The binder, an antibody Fv, covers a patch of strands and adjoining loops on the bacterial large ribosomal subunit protein bL21, where charged and hydrophobic side chains lie close together. Every structure and binding verdict here is computed, and none comes from a measurement.

Target sequence: MLAVIELGGNQFTVKVGDVIDVKKQDKEVNATITTQALLISDEEGKDTKVGTPTIGGSKVELKVLEQLKGEKVRVFKMKSKKRHMKNRGFRPHITKLEILSIA

Starting design: VH: EVQLVESGGGLVQPGGSLRLSCAASGFTLSNKSMHWVRQAPGKGLEWVAYIRANTGRIDYADSVKGRFTISADTSKNTAYLQMNSLRAEDTAVYYCAREYTVINSPAAGGFDYWGQGTLVTVSS VL: DIQMTQSPSSLSASVGDRVTITCRASQDKYASKAWYQQKPGKAPKLLIYSADKLQSGVPSRFSGSGSGTDFTLTISSLQPEDFATYYCQQQYGNRSTFGQGTKVEIK

Predicted structure:
Amino acid sequence: MLAVIELGGNQFTVKVGDVIDVKKQDKEVNATITTQALLISDEEGKDTKVGTPTIGGSKVELKVLEQLKGEKVRVFKMKSKKRHMKNRGFRPHITKLEILSIA
Amino acid sequence: EVQLVESGGGLVQPGGSLRLSCAASGFTLSNKSMHWVRQAPGKGLEWVAYIRANTGRIDYADSVKGRFTISADTSKNTAYLQMNSLRAEDTAVYYCAREYTVINSPAAGGFDYWGQGTLVTVSS
Amino acid sequence: DIQMTQSPSSLSASVGDRVTITCRASQDKYASKAWYQQKPGKAPKLLIYSADKLQSGVPSRFSGSGSGTDFTLTISSLQPEDFATYYCQQQYGNRSTFGQGTKVEIK
């Protein structure tokens, strides 16, 4: 069984036991996230349910495995090559999640 | 009511093997993150192993990796710890514990239910 | 792996005293933090989860605080039944580390 879910503004096709990296979720490590699926299907595509936009009554549970700061990303304005202290870099916060169940 | 009951402890010689069982009741074991934690006599708690049977996810403490194998039998609602190549330092009370799921909260739980433990003694 | 240092290793106090136990992690991994009480011959009992949240059925004299690498358990007014060993815990991913314990003796 697989599902499509949306977290942090992105979609993910997942199965139970998958690990995904998403934009920051405001949960501590080992906390559970619950969301509805956009789509649920068997792996062969024979039995597919599609949400409008989500499937009512569906439940995908995820566990927070890790809260990570990503690699530093340098953000520059188009017309400036000078490094600024206010522009010390941006590290996107990544939340690592494990798919616990799809129902 | 939630209960966890360990069994299978006993006296074994160094290099020997034992299998511990953790029988669960009052919940479906495969839907929970389950742990083994041990405590040597007069010592503190040491985490040993993790399983979540429905995901197939398993992890071990470095001190036991390669010697211990955690598993579950979902039809019996039971987790197991197969302990091979036992050493004197493996002498401990072995607990199984359930990780708590906090509903409607950004918070994670600790281990809310523990068994009463089973004693493993590794001695000549 | 995260190392956990708990202090003190033991203490002796009178009924009614305020007791504070401190735990320090070697790294801040955003790990969830818990405290357990263990009495002789018994399994550990969860007291505090998520650093400062009281488990159901635990007396309100127990409280937790702290963030990052340092966190504490406080017993505001020690009672005779609080004689026990206390352990801190961090969970990181599917792994856990416990502190070495603090034995609390009642005078």

Binder residues carry H: for the heavy chain or L: for the light chain, and residues without a prefix belong to the target. Numbering is sequential along each chain. Each mutant is made from, and compared with, the current lead, which at first is the starting design.

## Mutant 1

H:Ala107 grazes Glu28 and Ala31, and L:Ser32 packs against Glu28. What does H:p.Ala107Gly/L:p.Ser32Tyr do?

Prediction: The mutant ranks far worse, and no reliable complex emerges. Tyrosine may crowd Glu28, or glycine may loosen CDR-H3, but the pairing hides which matters.

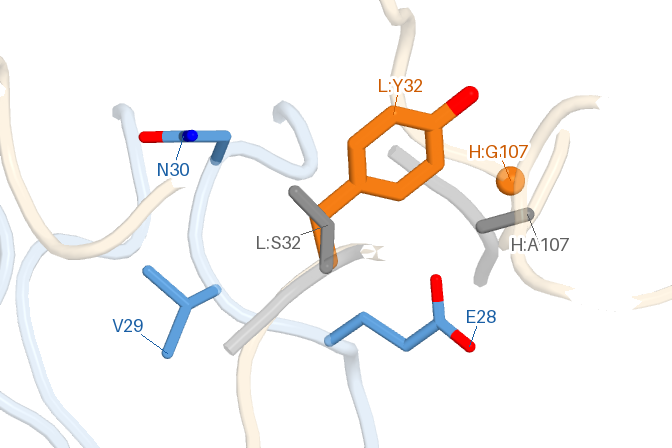
L:p.Ser32Tyr and H:p.Ala107Gly near Glu28, Val29 and Asn30, with old side chains gray, new ones orange and target residues blue. Dashes in these pictures mark polar contacts in a single prediction; the text goes by what most predictions agree on, which may be fewer bonds.

## Mutant 2

H:Ala108 hydrogen-bonds to Glu28 through its backbone and nestles against Glu28, Asn30 and Ala31. How does H:p.Ala108Met fare?

Prediction: A much weaker binder is expected, with no dependable placement on the target. The space around the alanine methyl is probably too tight for methionine.

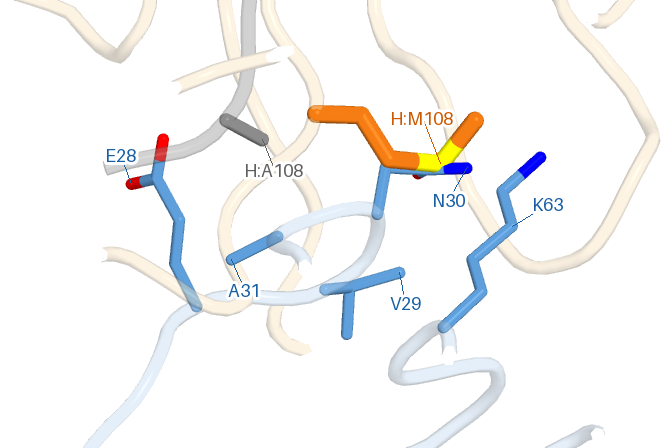
H:p.Ala108Met laid onto the lead's pose, with Glu28, Asn30 and Ala31.

## Mutant 3

H:Ser33 just reaches Lys63, while L:Ser50 hydrogen-bonds to Glu28. What follows from H:p.Ser33Arg/L:p.Ser50Val?

Prediction: It is far inferior by the score, and its docking is uncertain. Arginine would bring positive charge near Lys63, and valine has no hydroxyl for Glu28. Either could be responsible.

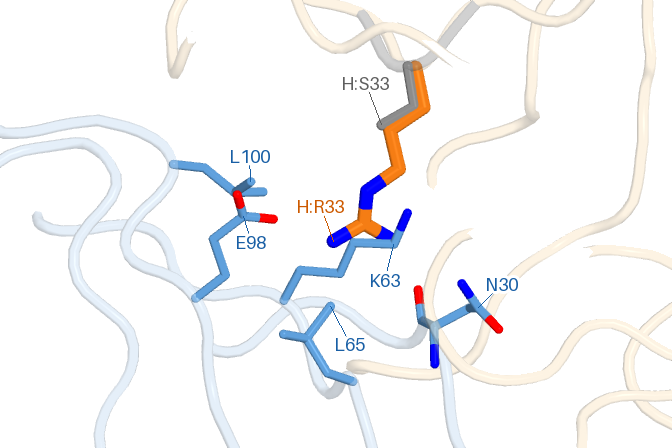
H:p.Ser33Arg overlaid on the lead's pose, near Asn30, Lys63 and Glu98.

## Mutant 4

H:Pro106 rests against Lys27 and shares a backbone hydrogen bond with Glu28, and L:Tyr92 hydrogen-bonds to Glu66. Where does H:p.Pro106Asp/L:p.Tyr92Asp rank?

Prediction: It ranks better and becomes the current lead. H:Asp106 still lies against Lys27 and adds a salt bridge to it. L:Asp92 gives up the Glu66 bond and only brushes Val29 and Asn30, while H:Ala108 loses its packing with Ala31. The new charge pair plausibly outweighs these losses, though neither swap is tested alone.

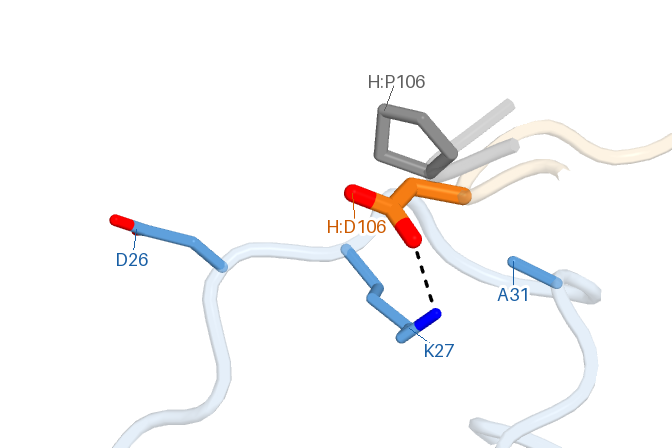
H:p.Pro106Asp with Asp26, Lys27 and Ala31.

## Mutant 5

H:Arg57 hydrogen-bonds to the Gly17 backbone, packs against Glu98 and forms a salt bridge with it. The L:Gly93 backbone bonds to Asn30. What is the effect of H:p.Arg57Lys/L:p.Gly93Arg?

Prediction: Binding is expected to be much weaker. H:Lys57 keeps the Gly17 bond and the packing but loses the salt bridge. L:Arg93 retains the Asn30 bond, meets Leu65 and pairs with Glu66, yet sits close to the like-charged Lys96. H:Ala108 regains Ala31, but H:Glu99 loses its bond to Asn30 and L:Ser32 its packing with Glu28. Repulsion and lost contacts may together outweigh the gains.

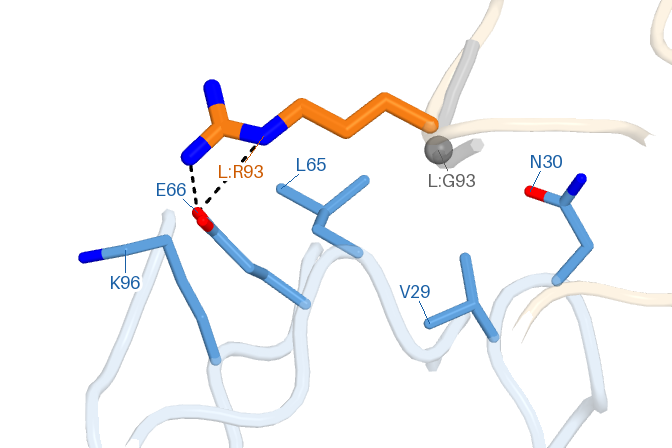
L:p.Gly93Arg with Asn30, Leu65, Glu66 and Lys96.

## Mutant 6

H:Asn54 hydrogen-bonds to the Leu100 backbone, while L:Ser32 and L:Ser50 both contact Glu28. How does H:p.Asn54Leu/L:p.Ser32Gly/L:p.Ser50Asn compare?

Prediction: This mutant ranks far worse and finds no convincing position. Leucine's side chain cannot hydrogen-bond, and both serines at Glu28 change too, so the cause may lie at either site.

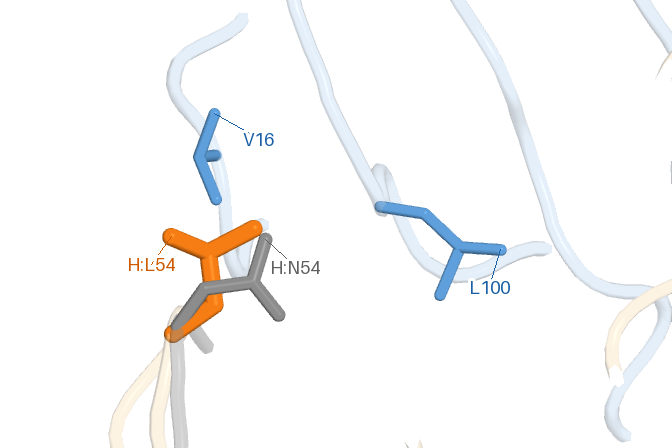
H:p.Asn54Leu beside Val16 and Leu100.

## Mutant 7

L:Asn94, in CDR-L3, hydrogen-bonds to Lys63. What happens with L:p.Asn94Thr?

Prediction: The mutant is expected to be a stronger binder and takes over as the current lead. L:Thr94 makes no lasting target contact, but H:Ser33 and H:Tyr50 now hydrogen-bond to Lys63. Removing the asparagine seems to free the lysine to reach these heavy-chain hydroxyls.

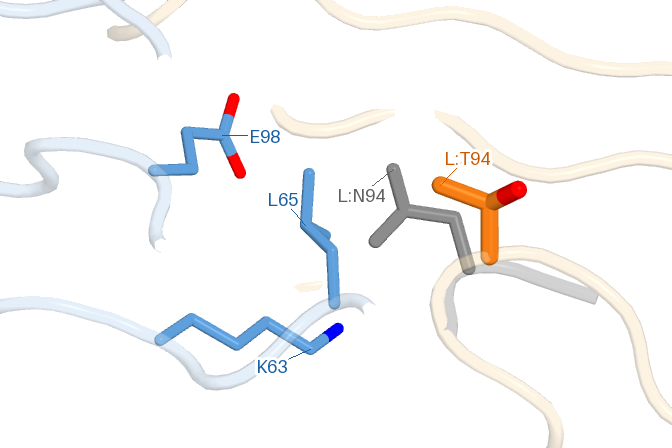
L:p.Asn94Thr with Lys63, Leu65 and Glu98.

## Mutant 8

H:Ser33 now bonds to Lys63, and H:Ala108 has its backbone bond to Glu28 and packs against Asn30. What comes of H:p.Ser33Asn/H:p.Ala108Gly?

Prediction: By the score, it is inferior. H:Asn33 hardly reaches Lys63, and H:Tyr50 loses its bond to that lysine too. H:Gly108 keeps the backbone bond but not the packing. H:Thr101 gains contact with Thr32, apparently too little to offset the losses.

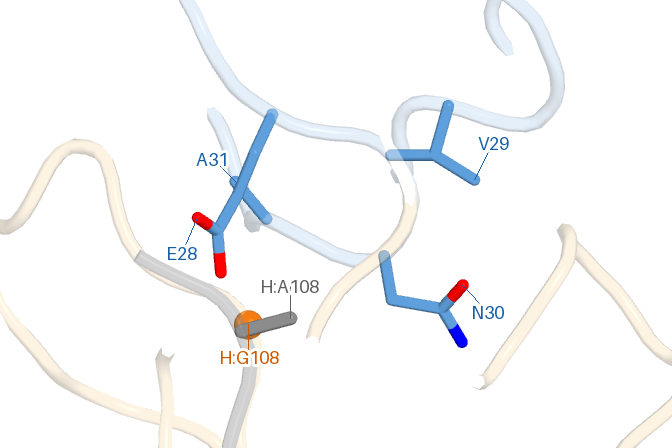
H:p.Ala108Gly with Glu28, Val29, Asn30 and Ala31.

## Mutant 9

H:Arg52, in CDR-H2, lies against Leu100. How does H:p.Arg52Lys perform?

Prediction: It ranks far worse, with no trustworthy binding mode. The charge is unchanged, which suggests that arginine's reach or its flat guanidinium group matters beside this leucine.

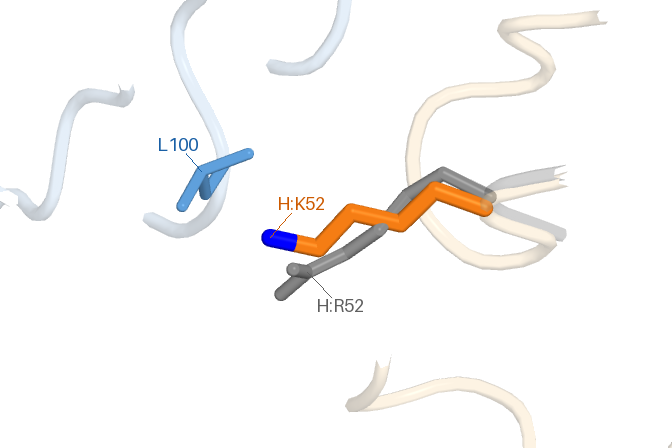
H:p.Arg52Lys superimposed on the lead's pose, beside Leu100.

## Mutant 10

The L:Gly93 backbone now hydrogen-bonds to both Asn30 and Lys63. What does L:p.Gly93Ile bring?

Prediction: A far weaker binder is expected, and the complex cannot be modelled with confidence. This close approach probably leaves little room for a side chain, or needs a backbone shape that favors glycine.

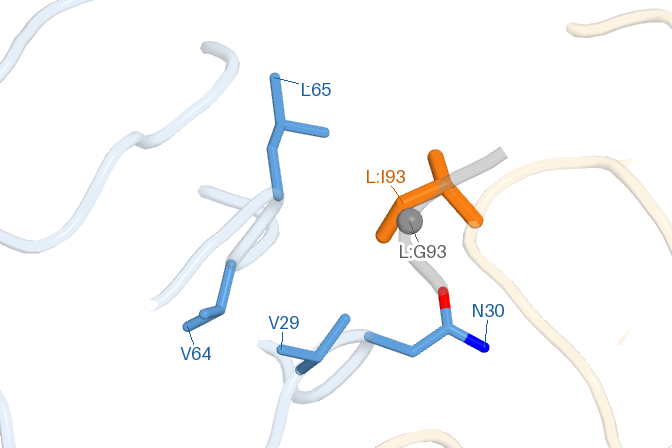
L:p.Gly93Ile among Val29, Asn30, Val64 and Leu65.

## Mutant 11

With L:Gly93 making those same backbone bonds, how does L:p.Gly93Val turn out?

Prediction: It is far inferior by the score. L:Val93 packs against Leu65, but the bonds to Asn30 and Lys63 vanish, as does the H:Arg57 bond to Gly17. New packing of H:Thr101 with Thr32 and L:Tyr30 with Val29 does not rescue it. Even valine appears to displace the binder from its close fit.

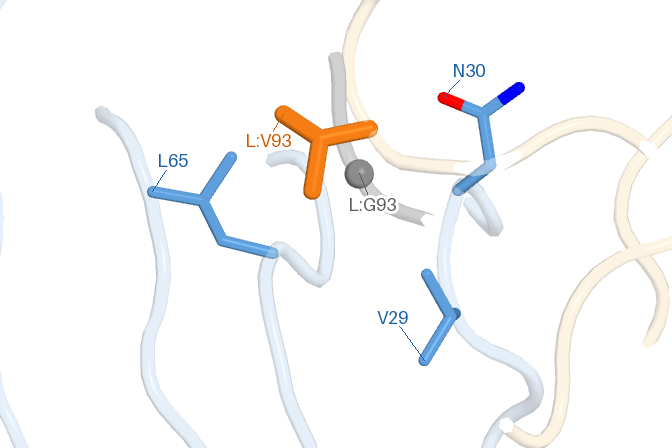
L:p.Gly93Val with Val29, Asn30 and Leu65.

## Mutant 12

H:Ala107 lightly touches Glu28 and Ala31, L:Ala31 skims Val29, and L:Gln91 packs against Asn30. What is the result of H:p.Ala107Ser/L:p.Ala31Ser/L:p.Gln91Met?

Prediction: The mutant ranks better, and all three swaps enter the current lead. Each new residue touches what its predecessor did, and H:Arg57 gains packing with Leu65. These contacts do not clearly explain the gain, and no swap can be credited individually.

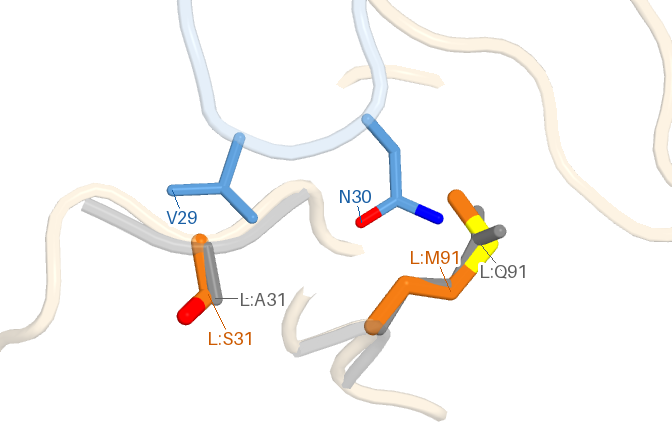
L:p.Gln91Met and L:p.Ala31Ser near Val29 and Asn30.

## Mutant 13

H:Thr55 packs against Gly17, Glu98 and Leu100 and hydrogen-bonds to Glu98. H:Arg57 engages Gly17, Leu65 and Glu98, and L:Gly93 bonds to Asn30 and Lys63. Where does H:p.Thr55Asn/H:p.Arg57His/L:p.Gly93Leu land?

Prediction: Much weaker binding is expected, and the placement is unreliable. Shorter and mostly neutral, histidine is unlikely to preserve the Glu98 salt bridge, though losing the glycine could be enough by itself.

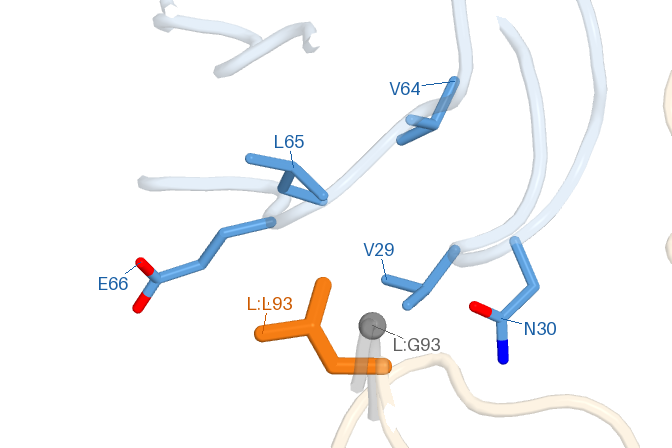
L:p.Gly93Leu with Asn30, Val64, Leu65 and Glu66.

## Mutant 14

H:Ser105 bonds to Lys27 through its backbone, as L:Gly93 does to Asn30 and Lys63. What does H:p.Ser105Trp/L:p.Gly93Val yield?

Prediction: It ranks far below the current lead, without a credible docked structure. The valine swap is already very costly alone in mutant 11, so little can be learned about tryptophan.

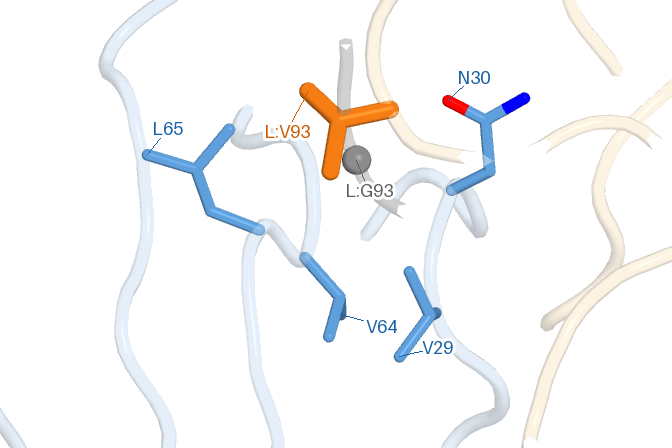
L:p.Gly93Val among Val29, Asn30, Val64 and Leu65.

## Mutant 15

L:Lys29, in CDR-L1, makes only glancing contact with Val29. What is the effect of L:p.Lys29Val?

Prediction: The mutant is far inferior by the score, and no firm pose emerges. So faint a contact does not explain this. A change in loop shape is one possibility.

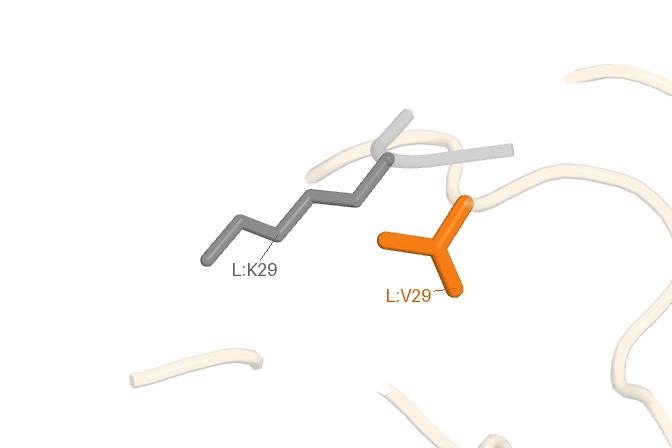
L:p.Lys29Val laid onto the lead's pose, with no target residue close enough to draw.

## Mutant 16

H:Asn54 bonds to the Leu100 backbone, H:Thr55 contacts Gly17, Glu98 and Leu100, and L:Gly93 holds Asn30 and Lys63. How does H:p.Asn54Ser/H:p.Thr55Val/L:p.Gly93Leu fare?

Prediction: It is expected to be a far weaker binder, with its position left in doubt. Serine may fall short of Leu100, and valine lacks the hydroxyl for Glu98, but the glycine swap again prevents a separate verdict on either.

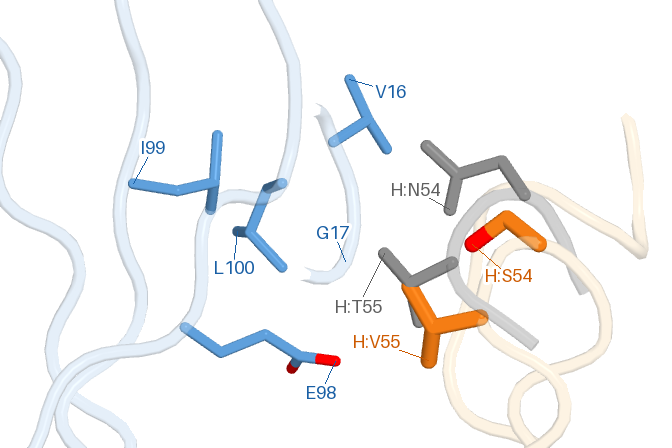
H:p.Thr55Val and H:p.Asn54Ser near Gly17, Glu98 and Leu100.

## The resulting design

Mutant 12 is the best overall. It ranks far better than the starting design and has a confidently predicted interface. It carries H:p.Pro106Asp/H:p.Ala107Ser/L:p.Ala31Ser/L:p.Gln91Met/L:p.Tyr92Asp/L:p.Asn94Thr.

Final design: VH: EVQLVESGGGLVQPGGSLRLSCAASGFTLSNKSMHWVRQAPGKGLEWVAYIRANTGRIDYADSVKGRFTISADTSKNTAYLQMNSLRAEDTAVYYCAREYTVINSDSAGGFDYWGQGTLVTVSS VL: DIQMTQSPSSLSASVGDRVTITCRASQDKYSSKAWYQQKPGKAPKLLIYSADKLQSGVPSRFSGSGSGTDFTLTISSLQPEDFATYYCQQMDGTRSTFGQGTKVEIK

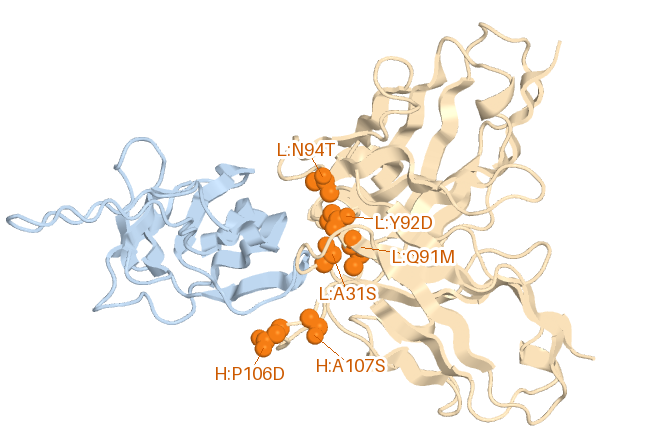
The whole final complex, with the target pale blue, the binder pale orange and side chains that differ from the start as orange spheres.

## What this target asks of a binder

Along the stretch from Lys27 to Asn30, the predictions favor close backbone contact and mostly small side chains. H:Asp106 offers a negative charge to Lys27, H:Ala108 fits against Glu28 and Asn30, and L:Ser32 and L:Ser50 flank Glu28. L:Gly93 brings its backbone up to Asn30 and Lys63, and every mutant replacing it ranks far worse.

At Lys63, the favored partners are the carboxylate of H:Glu99 and the hydroxyls of H:Ser33 and H:Tyr50, with threonine preferred over asparagine at L:94. Around Gly17, Glu98 and Leu100, the best model uses H:Arg52 for packing, H:Asn54 and H:Thr55 for hydrogen bonds, and H:Arg57 for a salt bridge.

The clearest warnings, from single swaps, are against isoleucine or valine at L:93, methionine at H:108, lysine at H:52 and valine at L:29. Preferences drawn from combined swaps are less certain. Overall, the predictions favor matching the target's charges while keeping bulk out of the places where the backbones come close.